Client: An arginine sits in a loop of this binding site, among glutamates and beside a hydrophobic helix face. How does an antibody Fv meet it? The target is a group-specific protein from Bacillaceae.

Target sequence: MAEVYNFKDYQKKKKGRSFQDERTTVAIYKSVVHYVHMYIEPQYEEPFEHLTTNICVPELYKYNKGKFLETFASLLAYWNIEPHPESDIPRGEEFNYFPTIGHLCFYIEKRVKGL

Starting Fv: VH: QVQLVQSGAEVKKPGASVKVSCKASGYNFKSYGISWVRQAPGQGLEWMGVIDSGGFAKYAQKLQGRVTMTTDTSTSTAYMELRSLRSDDTAVYYCARSGYFGLSVWGQGTTVTVSS VL: DIQMTQSPSSLSASVGDRVTITCRASEDIYILLSWYQQKPGKAPKLLIYAARHLYTGVPSRFSGSGSGTDFTLTISSLQPEDFATYYCQQNYEGRTFGQGTKLEIK

Predicted structure:
């Protein structure tokens, strides 16, 4: 189960990691906010202030699975990740696997860092 | 580099079984499933099923009961066994790395010929 | 099973032409559609995933569009190496393929 974050908490939980590891963690969070913001309505002037890691994803997308899948596809393309649906994220269970932005961040982090 | 290498061609009689292997290299085998796809001479692609490294398998309805897919994570190898072979099972059998959005890397194919 | 219907079944075109191939799903598959290229005697190669994302190394003349039930693969300026058979595949439930579209040189 992924931990829930906001941006400041996300950075705090990475204390004690290498400089490069911390830069990667921040880059992951920035990419998640960017692509989430791209596919939701309404758009925010300050997405980093509104799209914190504890924000509820299903509510953010108004349960629009198609818009979430657009976000997810864009993130996987950006990070060159190819997960398997039958064992990793079962089809139709996407909102259950990603209840918050923090869960998206953690998912990407594990695969980028080989955890 | 990511690579899937399949076992060699097979000639079988009707009623026999065939087991094709697919050895993966160049990526984390546990992170992806392996789909099996076949293609009869002059025909299109037919998805047969998928297996993950944990042993979860899902088969095409047409082949349910005749096909078994397995993996051996210690050797990064997937297997597909098709039983009770018929002449219309003559095809090239492919394995492919199965991702969330598609089949990203394919093996070279294994020709299985079923004739009396 | 989700049925995938490609159009046309075959077409002839010249180098430099814009080519459009369509794929229709029997039910809503969102963006869960991929496109493959296959040359005779060779394994298929992934071109496009999630309806519109180019797979690594695929030339930018290939593009995909669509969502829901109607999808399009476009080759903006046909090259000699693009003569092949093209398949769509849904990835929503099962992973069924369309019947293929053979693209031949005119």

Consultant: The structures and outcomes here are all computed, with no experimental measurement behind them. Antibody residues are marked heavy or light and numbered sequentially along each chain; unmarked residues are the target's. The arginine is Arg91. Heavy Tyr100 in CDR-H3 hydrogen-bonds to it and to Glu94 while resting against Leu69 and Phe72. Heavy Phe101 and the light chain cover the helix face, and salt bridges reach Glu70, Glu82 and Glu86.

Client: What happens with heavy Gly33Thr and heavy Gly99Ile?

Consultant: Predicted binding is essentially unchanged, so the starting design remains the incumbent, the design each variant builds on. The CDR-H3 isoleucine leans on Glu82 and Pro83, which glycine only brushes, while the CDR-H1 threonine stays peripheral. Heavy Asp52 loses Ser87 and heavy Phe101 loses Leu76, perhaps cancelling any gain.

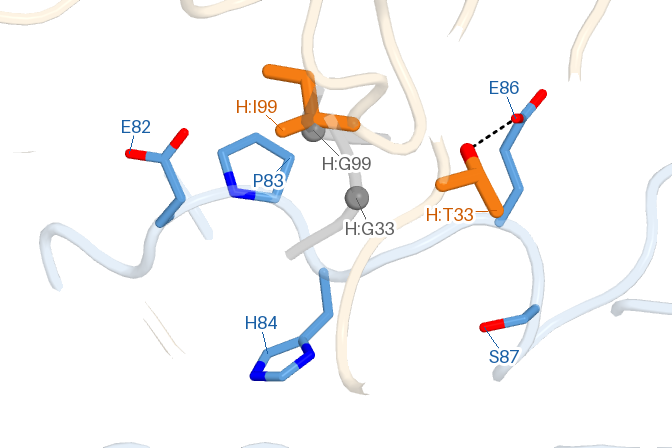
Heavy Gly99Ile and Gly33Thr near Glu82, Pro83 and Ser87, with old side chains gray, new ones orange and target residues blue. Here and below, any dashes link polar atoms that lie close in one sampled model; the description keeps to bonds found in a majority of the models.

Client: And heavy Tyr32His, heavy Ser98Arg and light Ile31His?

Consultant: That variant comes out far behind in the prediction, with no reliable binding arrangement. In the incumbent, heavy Tyr32 lies against Glu82, heavy Ser98 grazes His84, and light Ile31 covers Leu69 and Glu70. A polar histidine may suit that leucine poorly, or arginine may crowd CDR-H3.

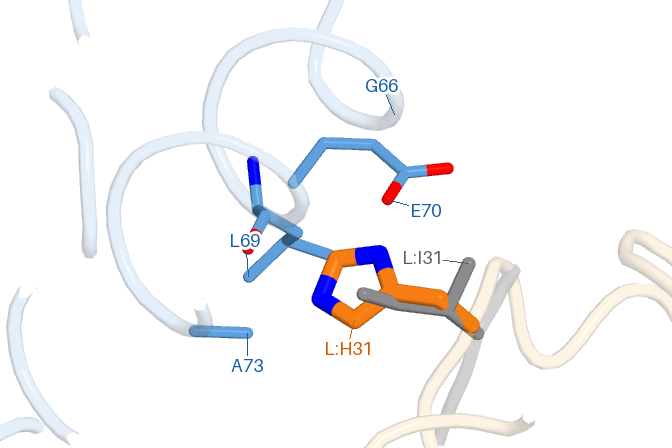
Light Ile31His, overlaid on the earlier pose, near Leu69 and Glu70.

Client: How about heavy Tyr32Trp, heavy Val50Leu and light Asn91Tyr?

Consultant: It underperforms in silico. Tryptophan extends the Glu82 contact to Pro83 and Pro85, but the CDR-H2 leucine largely loses valine's contact with Glu86. Light 91 keeps its hydrogen bond to Arg91, which uses the backbone. Covering more of the target loop is evidently not enough in this combination.

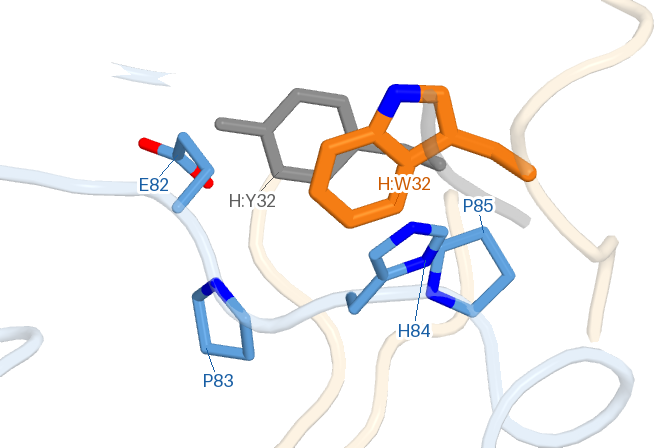
Heavy Tyr32Trp beside the stretch from Glu82 to Pro85.

Client: What about heavy Ser31Gly, heavy Val50Ile and heavy Tyr100Leu?

Consultant: Predicted binding is reduced. Leucine retains Phe72 and backbone bonding to the target loop, but lacks tyrosine's broad packing and its hydrogen bonds to Arg91 and Glu94. That is a likely cost, although heavy 50 also leaves Glu86 and heavy Asp52 leaves Ser87. Heavy 31 stays marginal.

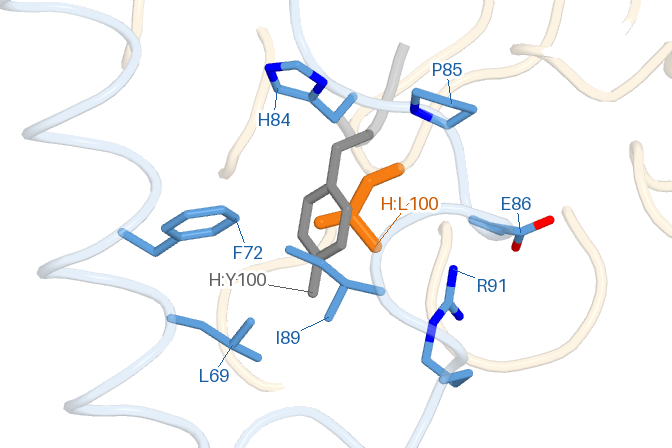
Heavy Tyr100Leu among Leu69, Phe72, His84 and Arg91.

Client: Suppose the substitutions are heavy Ser31Asp, heavy Phe101Leu and light Tyr30Glu.

Consultant: Predicted binding falls sharply, and no dependable complex emerges. Heavy Ser31 hardly engages the target, but heavy Phe101 normally covers Phe72, Ala73 and Leu76, and light Tyr30 covers Lys65, Gly66 and Leu69. Taking both rings off the helix plausibly removes important packing.

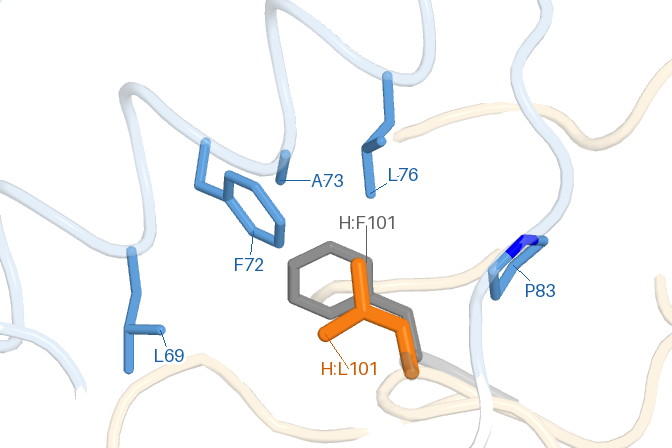
Heavy Phe101Leu with Phe72, Ala73 and Leu76.

Client: What do light Ile31Leu, light Tyr49Arg and light Arg95Tyr do?

Consultant: Together they come out behind in the prediction. Leucine preserves the contacts with Leu69 and Glu70. The new framework arginine trades packing against Ala77 for a salt bridge to Glu82, while the CDR-L3 tyrosine gives up the bridge to Glu86. Heavy Tyr100 also loses Ile89. The new charge pair apparently cannot repay these losses.

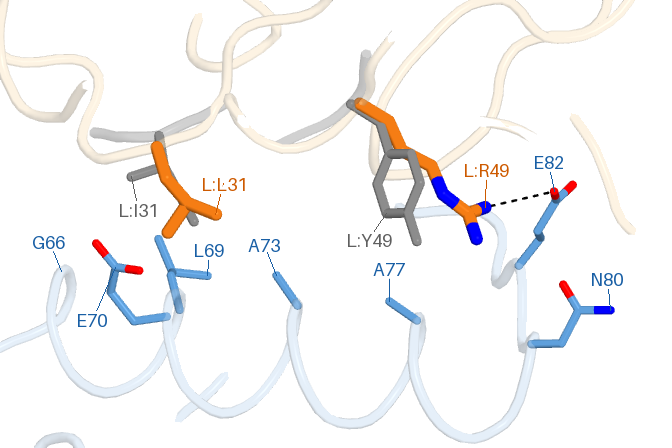
Light Ile31Leu and Tyr49Arg with Leu69, Glu70, Ala77 and Glu82.

Client: And heavy Arg97Lys, heavy Tyr100Gln and light Tyr55Met?

Consultant: This variant underperforms badly in silico, and its placement is uncertain. Glutamine can hydrogen-bond but offers no ring to Leu69 and Phe72, and lysine may not reproduce arginine's geometry at Glu82. Light Tyr55 only skims Glu82, making the heavy substitutions likelier causes.

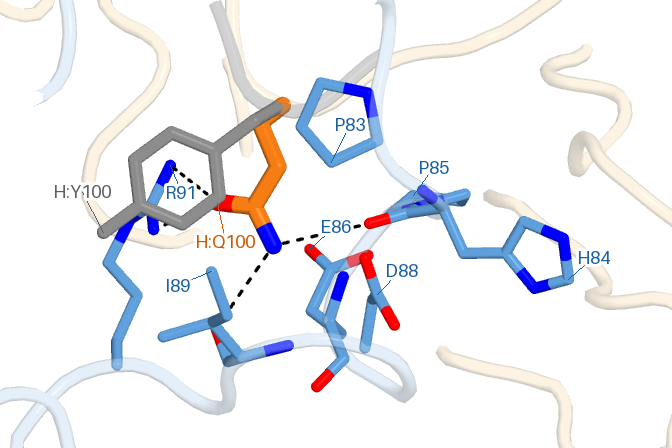
Heavy Tyr100Gln near Pro83, Pro85, Ile89 and Arg91.

Client: How do heavy Tyr32Arg, heavy Asp52Leu and light Leu32Lys fare?

Consultant: Predicted binding is reduced, and the antibody sits differently. Arginine adds a salt bridge to the Glu82 contact, while heavy 52 moves from Ser87 to Trp79, Asn80 and Leu115. Light 32 loses Leu69 and Arg91; a lysine may be unwelcome between a hydrophobic residue and another positive charge.

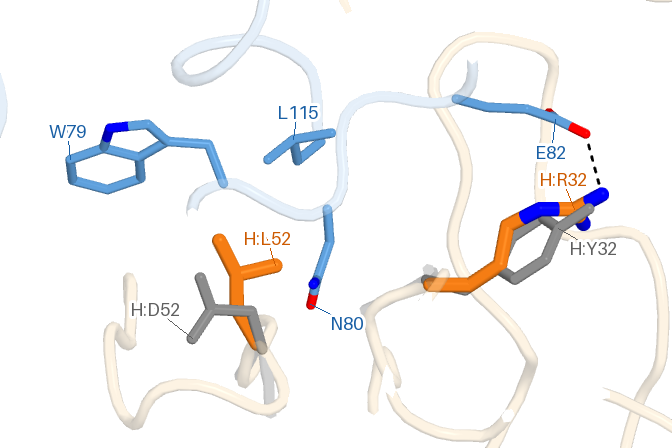
Heavy Asp52Leu and Tyr32Arg near Trp79, Asn80, Glu82 and Leu115, with the old binder overlaid on the new pose.

Client: What follows from heavy Phe56Met, heavy Tyr100Pro and light Arg52Ser?

Consultant: A large drop in predicted binding, with no trustworthy structure. Proline removes both the ring and the backbone NH at heavy 100, and serine cannot replace light Arg52's salt bridge to Glu70. The heavy Phe56 ring against Glu86 goes too. Any of these could contribute.

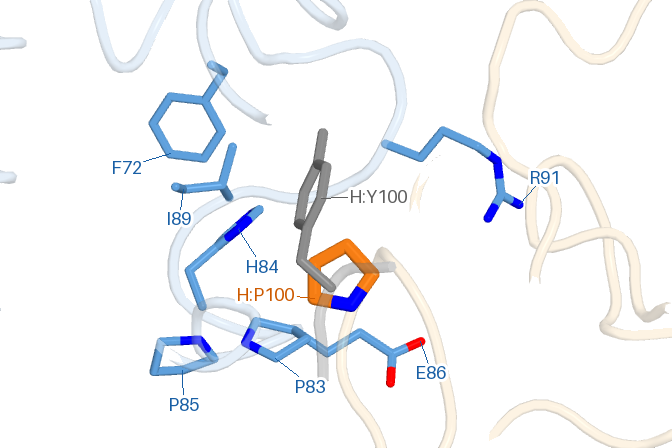
Heavy Tyr100Pro with Phe72, Pro83, His84 and Arg91.

Client: And heavy Tyr32Arg, heavy Tyr100Val and light Arg52Gly?

Consultant: The prediction puts it far behind, without settling on a binding mode. Valine is probably too short to span from Phe72 to Glu94, and glycine offers Glu70 no charge. Whatever arginine might offer Glu82 in place of tyrosine does not compensate.

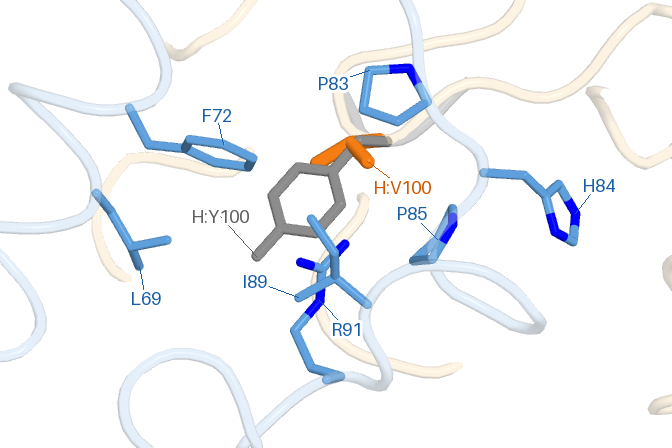
Heavy Tyr100Val, overlaid on the earlier pose, among Leu69, Phe72 and Arg91.

Client: What about heavy Tyr32Val, heavy Gly102Met and light Tyr92Leu?

Consultant: It outperforms the starting design in silico and becomes the incumbent, with all three substitutions carried forward. The CDR-H3 methionine reaches Glu82, where glycine has no stable contact. Valine and leucine only brush Glu82 and Arg91, respectively, which the tyrosines lie against, and heavy Asp52 loses its packing with Ser87. Methionine's added surface may help, but its effect is not isolated.

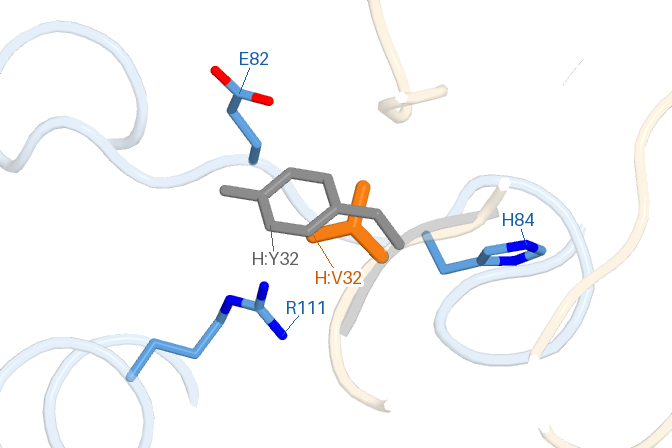
Heavy Tyr32Val near Glu82, His84 and Arg111.

Client: How do heavy Tyr100Phe and light Leu92Asp compare with that?

Consultant: They come out about level in the prediction, and neither is kept. Phenylalanine loses the side-chain hydrogen bonds to Arg91 and Glu94 but retains most of the packing, along with backbone bonding. Aspartate, like leucine, just grazes Arg91. Nearby, heavy Met102 shifts to Pro83 and heavy Ser104 releases Glu82. The ring seems to matter more than its hydroxyl, unless aspartate masks a loss.

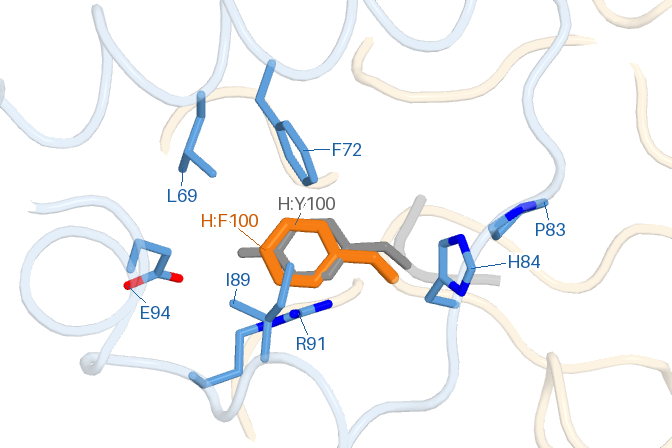
Heavy Tyr100Phe among Leu69, Phe72, Arg91 and Glu94.

Client: And heavy Ser98Trp, heavy Tyr100Arg and light Asn91Tyr?

Consultant: Predicted binding is greatly reduced, leaving no credible complex to inspect. Arginine would bring positive charge toward Arg91 in place of the ring, and tryptophan may not fit where serine skirts Pro83 and Pro85. Whether light 91 keeps its backbone bond to Arg91 is unknown.

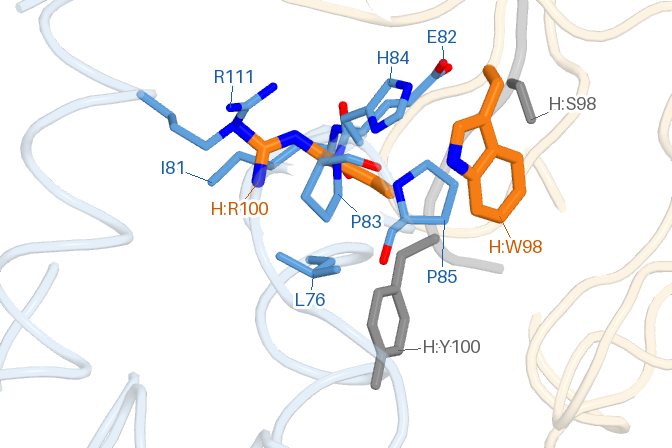
Heavy Tyr100Arg and Ser98Trp, overlaid on the earlier pose, near Leu76, Glu82, Pro83 and Pro85.

Client: What happens with heavy Ser31Asp and light Leu92Glu?

Consultant: Predicted binding is improved, making this the incumbent. Where leucine scarcely meets Arg91, the CDR-L3 glutamate forms a salt bridge with Lys65, and light Tyr30 regains contact with that lysine. Heavy 31 remains at the fringe near His84, so the new charge pair is the more apparent explanation.

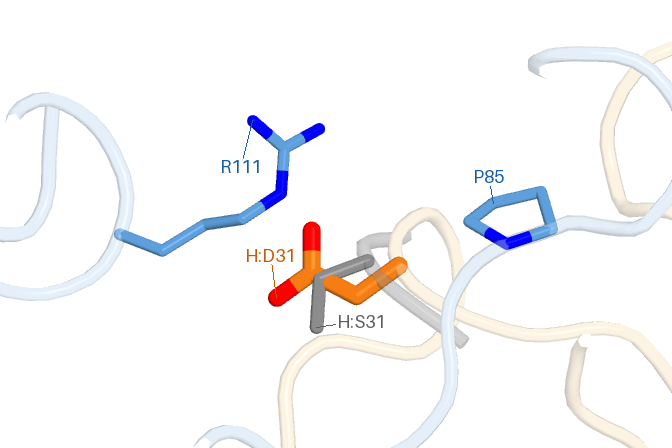
Heavy Ser31Asp with Pro85 and Arg111.

Client: How about heavy Asp31Ser, heavy Gly99Ser and light Glu92Asp?

Consultant: That comes out ahead in the prediction and takes over as incumbent. Heavy Ser99 hydrogen-bonds to Glu82 and nestles against it and Pro83, where glycine makes little contact. The shorter light Asp92 exchanges the Lys65 bridge for a backbone hydrogen bond to Arg91. Heavy Lys58 gains a bridge to Glu86, heavy Tyr100 loses Ile89, and heavy 31, serine again, stays peripheral. A small donor beside Glu82 plausibly helps, though the credit cannot be divided.

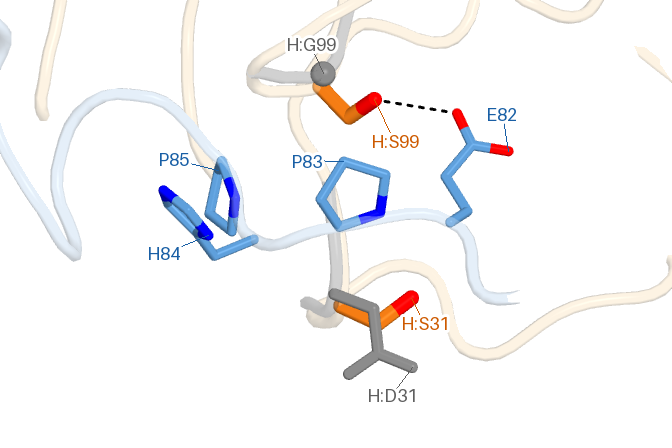
Heavy Gly99Ser and Asp31Ser along the stretch from Glu82 to Pro85.

Client: And heavy Asp52Asn, heavy Ser99Gly and light Tyr30Ile?

Consultant: It underperforms by a wide margin in silico. Glycine gives up the Glu82 hydrogen bond, and isoleucine keeps Gly66 and Leu69 but misses Lys65. Asparagine still bonds to Ser87, yet heavy Phe56 leaves that serine and heavy Lys58 loses Glu86. Earlier incumbents tolerate heavy Gly99, so several losses probably add up.

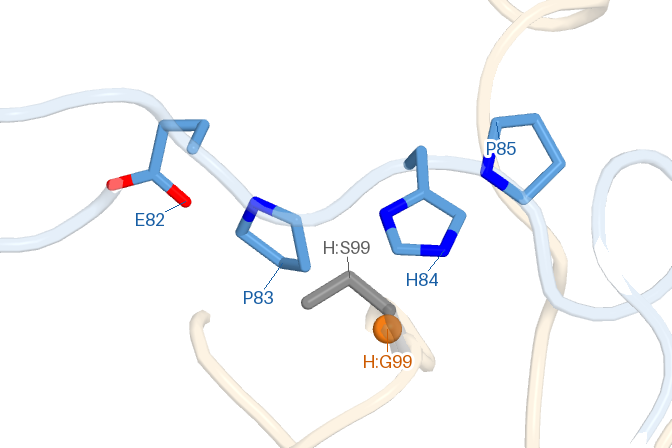
Heavy Ser99Gly beside Glu82, Pro83 and His84.

Client: What do heavy Ser31Ala, heavy Asp52Pro and light Tyr49Phe give?

Consultant: Strongly reduced predicted binding. Alanine remains marginal and phenylalanine keeps Ala77. Proline touches Ser87 without aspartate's hydrogen bond, heavy Phe56 loses Ser87, and heavy Tyr100 loses its packing and backbone bond with His84. Proline may reshape CDR-H2 and disturb the fit farther away.

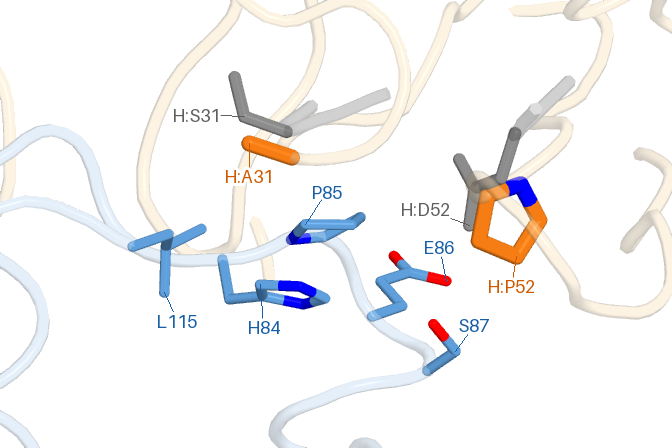
Heavy Asp52Pro and Ser31Ala with His84, Pro85 and Ser87.

Client: Which design is best overall?

Consultant: The incumbent carrying heavy Tyr32Val, heavy Gly99Ser, heavy Gly102Met and light Tyr92Asp relative to the start. Its predicted binding is far better than the starting design's, and its interface is confidently modelled.

Final Fv: VH: QVQLVQSGAEVKKPGASVKVSCKASGYNFKSVGISWVRQAPGQGLEWMGVIDSGGFAKYAQKLQGRVTMTTDTSTSTAYMELRSLRSDDTAVYYCARSSYFMLSVWGQGTTVTVSS VL: DIQMTQSPSSLSASVGDRVTITCRASEDIYILLSWYQQKPGKAPKLLIYAARHLYTGVPSRFSGSGSGTDFTLTISSLQPEDFATYYCQQNDEGRTFGQGTKLEIK

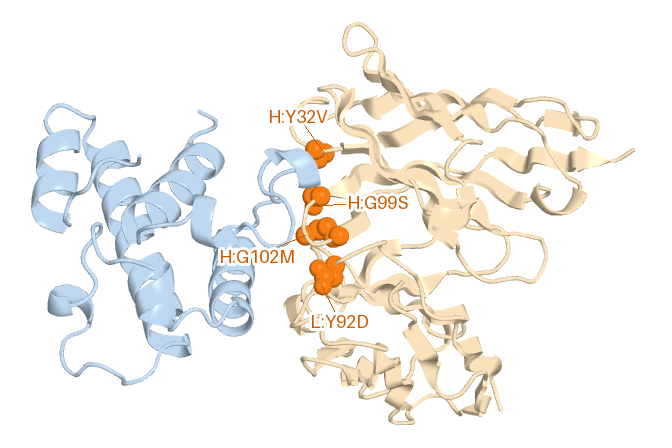
The whole final complex, with the target pale blue, the binder pale orange and side chains that differ from the start as orange spheres.

Client: So what does this target want from a binder?

Consultant: The predictions favor an aromatic ring at heavy 100, between Leu69, Phe72 and Arg91, with heavy Phe101 and light Tyr30 covering the helix and a hydrophobic light 32 beside Leu69. Around Glu82, they favor heavy Arg97's charge, small hydrogen-bond donors at heavy 99 and 104, and packing from heavy Val32 and Met102. At the edges, light Arg52 pairs with Glu70, light Arg95 and heavy Lys58 pair with Glu86, heavy Asp52 bonds to Ser87, and an acidic light 92 suits the neighborhood of Lys65 and Arg91.

Because the substitutions come in groups, individual preferences remain inferences. With that limit, the predictions argue against a nonaromatic heavy 100, bulky residues at heavy 98, replacing heavy Asp52, adding positive charge beside Arg91, and stripping away the rings on the helix or the salt bridges at the edges.